Mutating a nanobody against a Cytophagales lipocalin-like protein

A tryptophan on one of the target's strands was the landmark of this binding site, a broad aromatic side chain with hydrophobic neighbours and several charged residues nearby. The target was a lipocalin-like domain-containing protein from Cytophagales, possibly a single domain of it, and the binder was a 113-residue nanobody. Nothing was measured in the laboratory: all structures and outcomes were computed predictions.

Target sequence: MKLFFIFIIFQFYSINDDLLYGKWKLYRSESFENILTSKNFQLQDEAQQQALAETFSKIIDGYFYDFKKDTAVFTDFKNYEIIELKGLWWTDGDTLIIGQINKISVQKYLITELNKSELHLKMINPRDGLVFKSRMMFKRED

Starting nanobody: DVQLVESGGGLVQPGGSLRLSCAASESLFSLYDWAWYRQGPGEQRELVAVIGSNLRIAYADSVKGRFTISRDNAKNMVYLLMSNLRPEDTAVYYCNRVEGGPWGQGTQVTVSS

Modelled complex:
Amino acid sequence: MKLFFIFIIFQFYSINDDLLYGKWKLYRSESFENILTSKNFQLQDEAQQQALAETFSKIIDGYFYDFKKDTAVFTDFKNYEIIELKGLWWTDGDTLIIGQINKISVQKYLITELNKSELHLKMINPRDGLVFKSRMMFKRED
Amino acid sequence: DVQLVESGGGLVQPGGSLRLSCAASESLFSLYDWAWYRQGPGEQRELVAVIGSNLRIAYADSVKGRFTISRDNAKNMVYLLMSNLRPEDTAVYYCNRVEGGPWGQGTQVTVSS
């Protein structure tokens, strides 16, 4: 009978650092979505709900990574404001590592998707190596 | 108990060279990413160069093309070769794992005419 493709799919996604170069804008945060659908959020009044949702939208609109050869310009959220930071970046397998230049701070991410248009990251807890469940999802900004 | 001993600093004229060494008493040395940091007078410590356990290297823009980081996993050593030194490179230089840990005393580099 017909018709199979036997896909032996080895999608061994070898991370290609060259695909990381350029600017990536956040368009979706599963952490924010989890908060906006939580029980604690549903118990807040409508004005509080609206203010939090607007804050998350503002953060998403301003959140980016811009990867150059060795350096990155990127954003973080501090005291309800978006701040712009610089760091050195490198990879180790599927792990993206960013060390800030002017602060002793290292953040590690698992790259779960990387192609010409999409970058998906999960934070890695530096103490125990556990990967957070929630994704941050970015589109390339050309 | 990780101990880090930086050495090789000194007084040098602009355009000169120095080679810094970092001896680490770290049993898992080869598994860590290592970095050089520097702290100028009245400044915060800044990240200068990184060498990963996979030997990937990254430099701050201010030192790129002039500084070379390397490591010797057999000797538990990290090095920083500094060339074409400028007065703004004057700082105390420290090594550490990229994720942090106890700091050594550092080694003073002074670039002055």
């Amino acid at each position: 009978m017909k018709l199979f493709f036997i896909f032996i799919i080895f999608q061994f996604y070898s991370i290609n650092d060259d695909l990381l170069y350029g600017k990536w804008k956040l368009y979706r945060s599963e952490s924010f979505e989890n908060i906006l659908t939580s029980k604690n959020f549903q118990l807040q009044d409508e004005a509080q709900q609206q203010a939090l949702a607007e804050t998350f939208s503002k953060i998403i609109d301003g959140y980016f990574y811009d990867f150059k050869k060795d350096t990155a310009v990127f954003t973080d959220f501090k005291n309800y404001e978006i701040i712009e930071l610089k760091g050195l970046w490198w990879t180790d397998g599927d792990t993206l590592i960013i060390g800030q230049i002017n602060k002793i701070s290292v953040q590690k991410y698992l790259i779960t998707e990387l192609n010409k248009s999409e970058l998906h990251l999960k934070m890695i807890n530096p103490r125990d190596g556990l990967v957070f469940k929630s994704r941050m999802m970015f589109k390339r900004e050309d | 108990d990780v101990q880090l001993v930086e050495s090789g600093g000194g007084l040098v004229q602009p355009g000169g060279s120095l080679r810094l060494s970092c001896a680490a008493s770290e049993s898992l040395f080869s598994l860590y990413d290592w970095a050089w940091y520097r702290q100028g007078p009245g400044e915060q410590r800044e990240l200068v160069a990184v060498i990963g356990s996979n030997l990937r290297i990254a430099y701050a823009d201010s030192v790129k093309g002039r500084f070379t980081i390397s490591r010797d996993n057999a000797k538990n050593m990290v090095y920083l070769l500094m060339s074409n030194l400028r007065p703004e490179d004057t700082a105390v230089y420290y090594c550490n794992r990229v994720e942090g840990g106890p700091w050594g005393q550092g080694t003073q580099v002074t670039v002055s005419s």

Residues were numbered sequentially along each chain, without an antibody numbering scheme. In the starting model, the tryptophan, target W90, met binder D33 from CDR1, V50 from CDR2 and V98 from CDR3. The binder's framework also contributed: L47 lay against target L88 and G99, while R45 and W103 touched target I104. Binder R56, K64 and E99 formed salt bridges with target D17, D70 and K108, respectively.

Trial 1. With D33E in CDR1 and E99D in CDR3, the design ranked far worse than the start. Binder D33 had rested on target W90 and hydrogen-bonded to it, close to the like-charged target D92, while binder E99 had paired with target K108. The variant could not be placed reliably on the target. Both mutations preserved charge but changed reach, which can matter greatly for polar contacts, though either could have caused the loss. The start remained the running best.

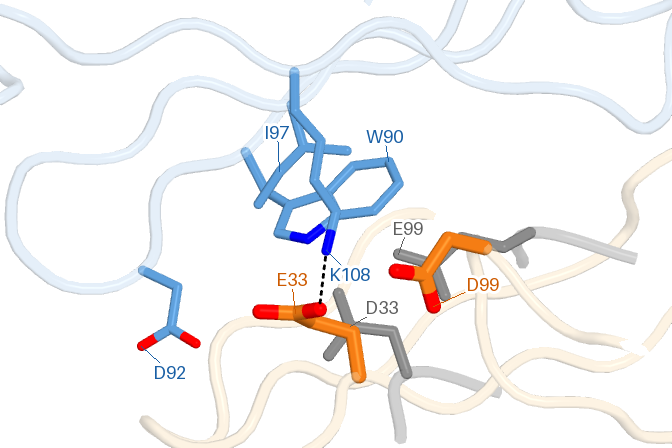
D33E and E99D are shown with old side chains in gray, new ones in orange, and target W90, D92, I97 and K108 in blue. Dashes in these pictures mark polar contacts in a single prediction; the description keeps to bonds found in a majority of the models.

Trial 2. The CDR2 mutation A58P improved the modelled interface. Proline lay against target D70 and L88, just as alanine had. Elsewhere, binder Y37 gained contact with target I104, and binder K64 came near the like-charged target K69. Proline adds a little nonpolar surface and restricts the backbone, so it may have steadied this segment in a suitable shape. A58P was carried forward.

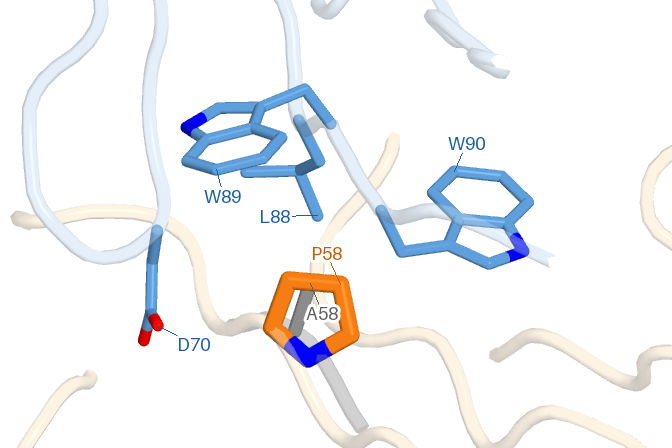
A58P is shown beside target D70, L88, W89 and W90.

Trial 3. L31K in CDR1, together with P58L, was expected to hurt greatly. Binder L31 had made no lasting contact with the target, whereas P58 had sat against target D70 and L88. The variant had no dependable binding pose. Exchanging the compact ring for a larger, more flexible leucine seemed the likelier cause, but the new lysine could not be excluded. Neither mutation was kept.

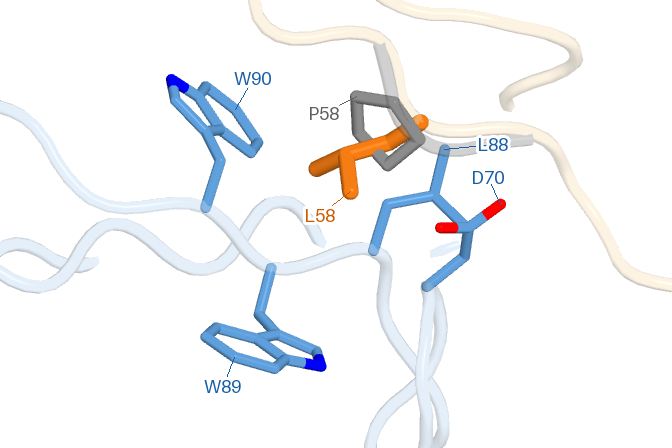
P58L is overlaid on the earlier design's pose, with target D70, L88, W89 and W90.

Trial 4. Combining L28T in CDR1 with L55G in CDR2 gave a design that ranked better. Neither position touched the target consistently before or after, so their contacts did not explain the gain. Removing the leucines may have altered how the loops settled, although their separate effects were unknown. Both mutations joined A58P in the running best.

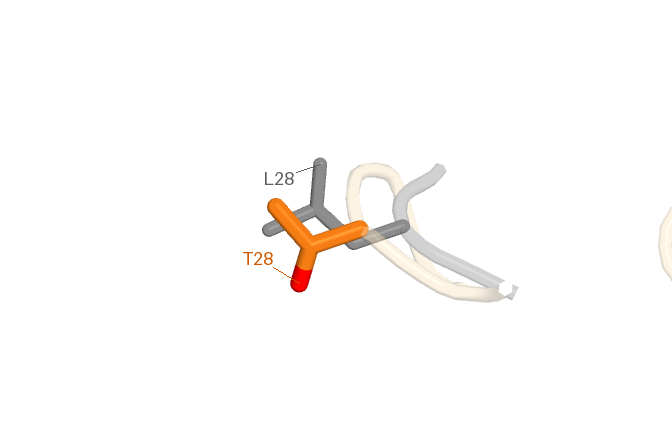
L28T is shown with no target residue near enough to draw.

Trial 5. When R56F and P58Y were introduced in CDR2, the modelled interface deteriorated sharply. In the running best, binder R56 formed a salt bridge with target D17 and leaned on W90, and binder P58 touched target W90 as well as D70 and L88. No trustworthy pose emerged with the two aromatic rings. Losing the charge pair, crowding the space around proline, or both could have been responsible, and the pair was discarded.

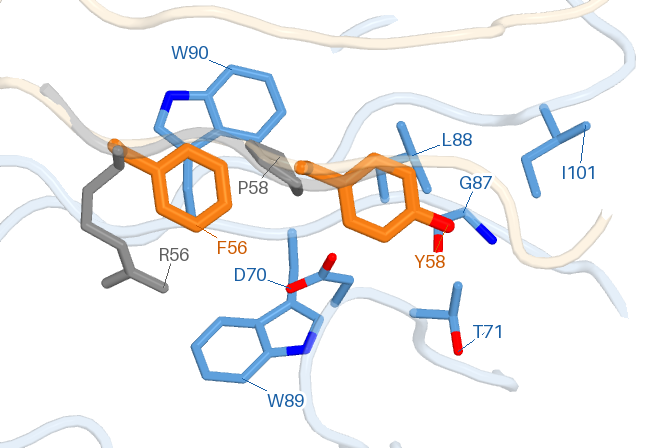
R56F and P58Y are overlaid on the earlier design's pose, among target residues including D70, L88, W89 and W90.

Trial 6. R56L on its own ranked far worse than the running best. Arginine had offered a positive tip to target D17 and a long flank to target W90, and the leucine variant could not be positioned with confidence. Leucine can supply nonpolar contact but cannot pair with an aspartate. This single mutation therefore suggested that position 56 needed charge, reach or both. Arginine stayed.

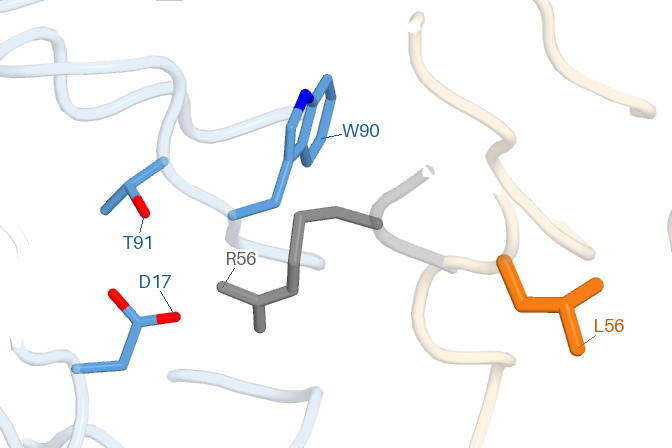
R56L is overlaid on the earlier design's pose, near target D17, W90 and T91.

Trial 7. The CDR3 pair V98F and E99H was expected to hurt. Phenylalanine kept valine's contacts with target W90 and V106 and also reached target G99. Histidine touched target K108 but lacked the salt bridge that glutamate had made, and binder D33 lost its hydrogen bond to target W90. The added nonpolar contact apparently did not make up for these losses, or the larger ring disturbed the fit around the tryptophan. Both mutations were dropped.

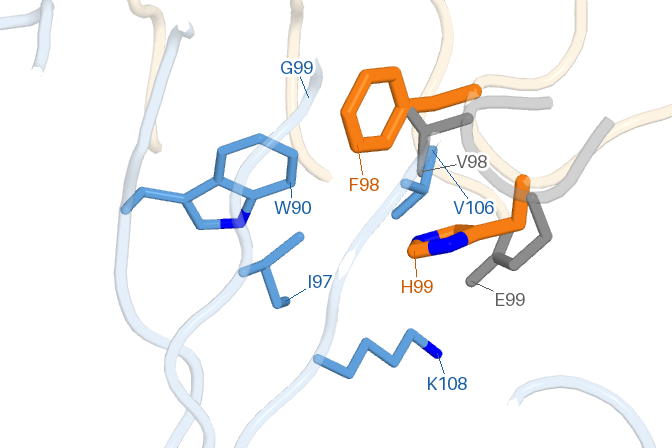
V98F and E99H are shown with target W90, I97, G99, V106 and K108.

Trial 8. With V50F and I57P in CDR2, the modelled interface deteriorated severely. Binder V50 had touched only target W90, while phenylalanine spread onto L88 and I97 too. Position 57 merely grazed target D70 in either form. Elsewhere, binder D33 lost its hydrogen bond to target W90, binder N54 lost its bond to the target T91 backbone, and binder R56 switched its salt bridge from target D17 to D70. The bulky ring or the proline's backbone constraint may have shifted the surrounding residues. The running best was unchanged.

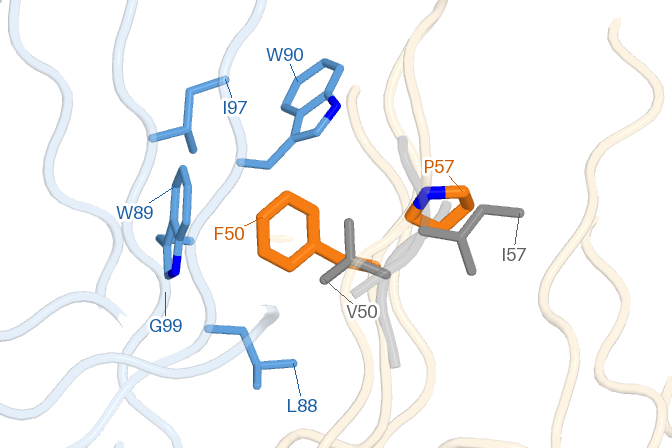
V50F and I57P are shown with target L88, W89, W90, I97 and G99.

Trial 9. R56K and I57T, both in CDR2, improved the modelled interface. Lysine preserved the salt bridge with target D17 and the contact with W90, and it added a hydrogen bond to target T91. Threonine, like isoleucine, only brushed target D70. The new hydrogen bond offered a plausible explanation, although neither mutation was tested alone. Both entered the running best.

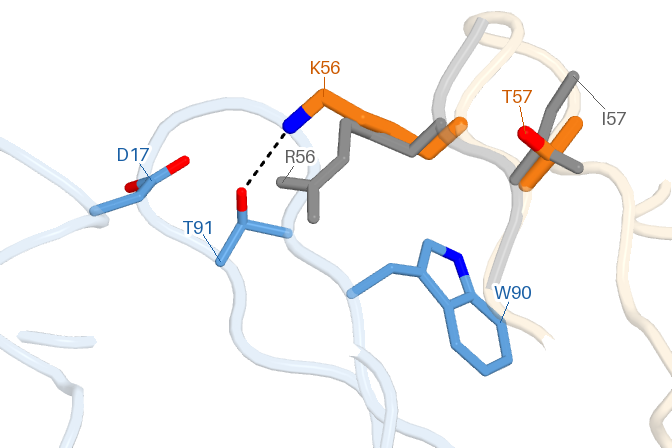
R56K and I57T are shown with target D17, W90 and T91.

Trial 10. A variant carrying D33E and P58G ranked far worse. Binder D33 now rested on target W90 without the earlier hydrogen bond, and binder P58 contacted target D70, L88 and W90. The mutated nanobody had no reliable pose. Glycine would remove the ring's contact surface and loosen the backbone, while glutamate might fit poorly beside the tryptophan. Their effects could not be separated, and neither was retained.

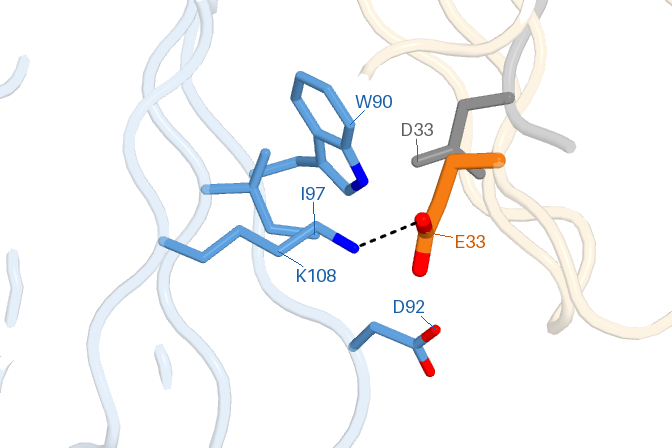
D33E is shown beside target W90, D92, I97 and K108.

Trial 11. L31T in CDR1 left the ranking about the same. Neither leucine nor threonine made persistent contact with the target, consistent with a position that could accept a smaller, more polar side chain at little cost or benefit. The running best kept L31.

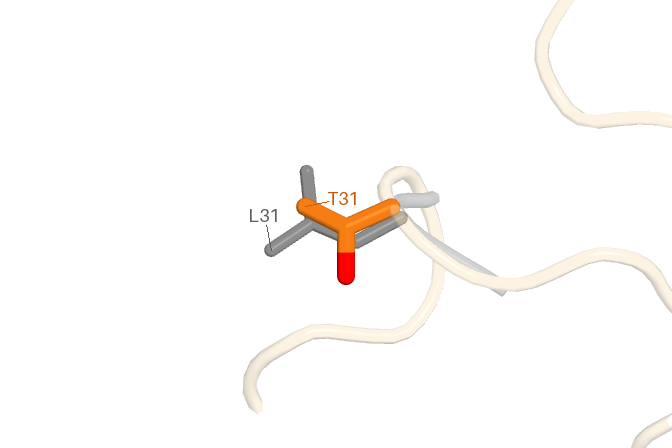
L31T is shown with no target residue within drawing distance.

Trial 12. Pairing P58G with E99T was expected to hurt badly, and no convincing pose was obtained. Binder E99 by now only skimmed target I104, V106 and K108, so it seemed to have little to lose. Binder P58 had been seated against target D70, L88 and W90. A second large setback involving glycine pointed toward the loss of proline, without isolating it. Both mutations were set aside.

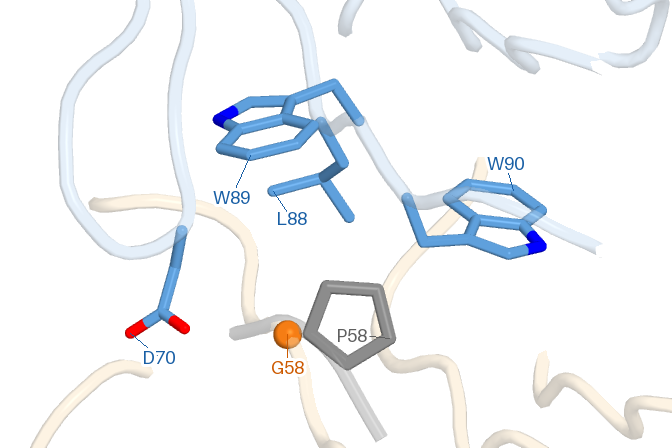
P58G is shown beside target D70, L88, W89 and W90.

Trial 13. After V98I in CDR3, the modelled interface was about as good as before. Isoleucine touched target W90 and V106 as valine had, and neighbouring binder E99 settled against V106. The site appeared to have room for one more carbon on a branched aliphatic side chain, but did not reward it. Valine was retained.

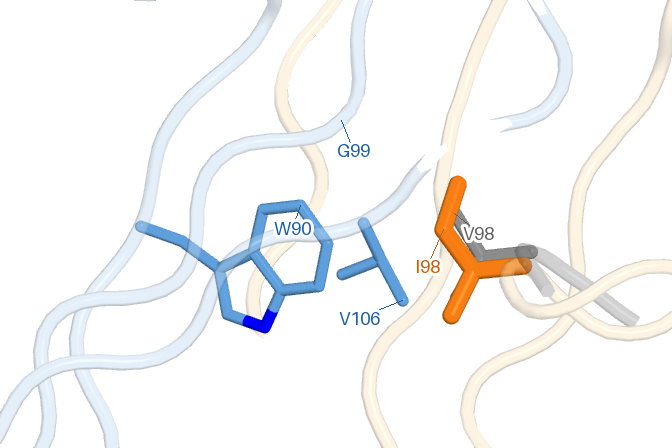
V98I is shown beside target W90, G99 and V106.

Trial 14. T57S in CDR2 and E99Q in CDR3 were together expected neither to help nor to hurt. Serine grazed target D70 as threonine had. Glutamine stayed in faint contact with target I104 and V106 but no longer brushed K108. This suggested that neither the threonine methyl group nor the negative charge at position 99 was essential in this background. The running best did not change.

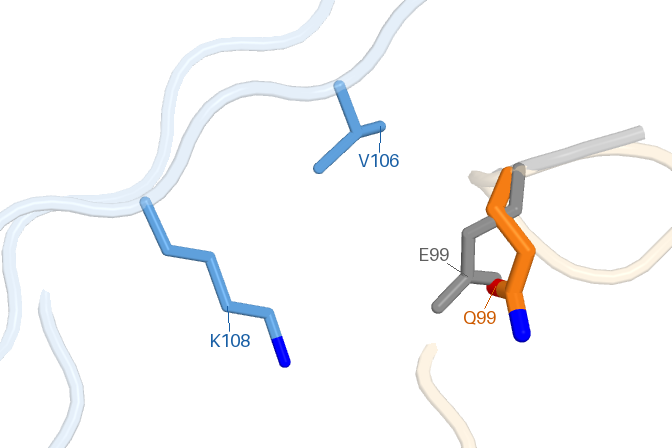
E99Q is shown with target V106 and K108.

Trial 15. The combination of P58F and E99D ranked far worse. It replaced the proline lying against target D70, L88 and W90 and shortened a glutamate with only marginal contacts, and the resulting pose was too uncertain to interpret. Phenylalanine may have been too large for the space that alanine and proline had occupied. However, E99D had also been present in the large loss of trial 1, so it remained a possible contributor. Neither mutation was adopted.

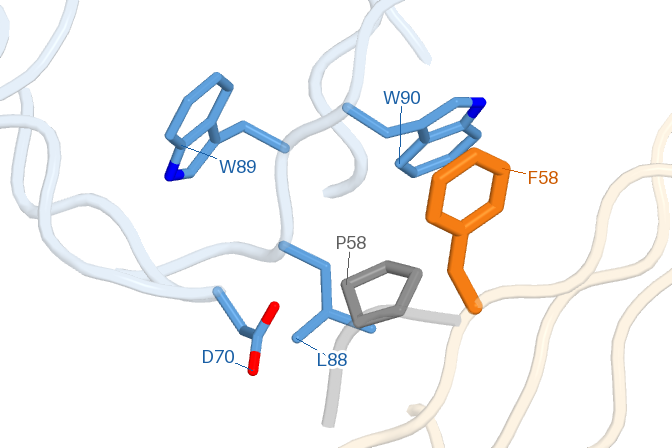
P58F is shown beside target D70, L88, W89 and W90.

The best design overall came from trial 9 and carried L28T, L55G, R56K, I57T and A58P. It ranked far better than the start, and its interface was predicted with confidence.

Final nanobody: DVQLVESGGGLVQPGGSLRLSCAASESTFSLYDWAWYRQGPGEQRELVAVIGSNGKTPYADSVKGRFTISRDNAKNMVYLLMSNLRPEDTAVYYCNRVEGGPWGQGTQVTVSS

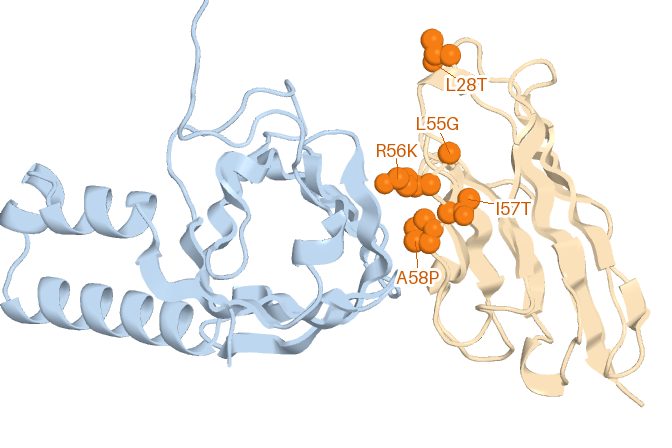
The whole final complex is shown with the target in pale blue, the binder in pale orange, and side chains that differ from the start as orange spheres.

For this target, the predictions favored a binder that surrounded W90 with modestly sized side chains at positions 33, 50, 58 and 98. The clearest preferences lay in CDR2: a compact, rigid proline at 58 against target D70, L88 and W90, and a long, positively charged residue at 56 to reach target D17. Valine and isoleucine served about equally at 98, while positions 31, 57 and 99 tolerated some change.

Other contacts in the final model were never tested by mutation. Binder L47 lay on target L88, G99 and I101, with a backbone hydrogen bond to I101, and binder Y37 and W103 covered target I104. Binder N54 bonded to the target T91 backbone, while the binder's Y59 backbone and K64 side chain engaged target D70.

The predictions argued against a hydrophobic replacement for the charge at 56. They also disfavored designs with glycine or a large residue at 58, phenylalanine at 50 or 98, proline at 57, glutamate at 33 or aspartate at 99, although each of those appeared only alongside another mutation. Designs that spread larger rings across the site while losing its polar pairings ranked below those that kept a compact fit.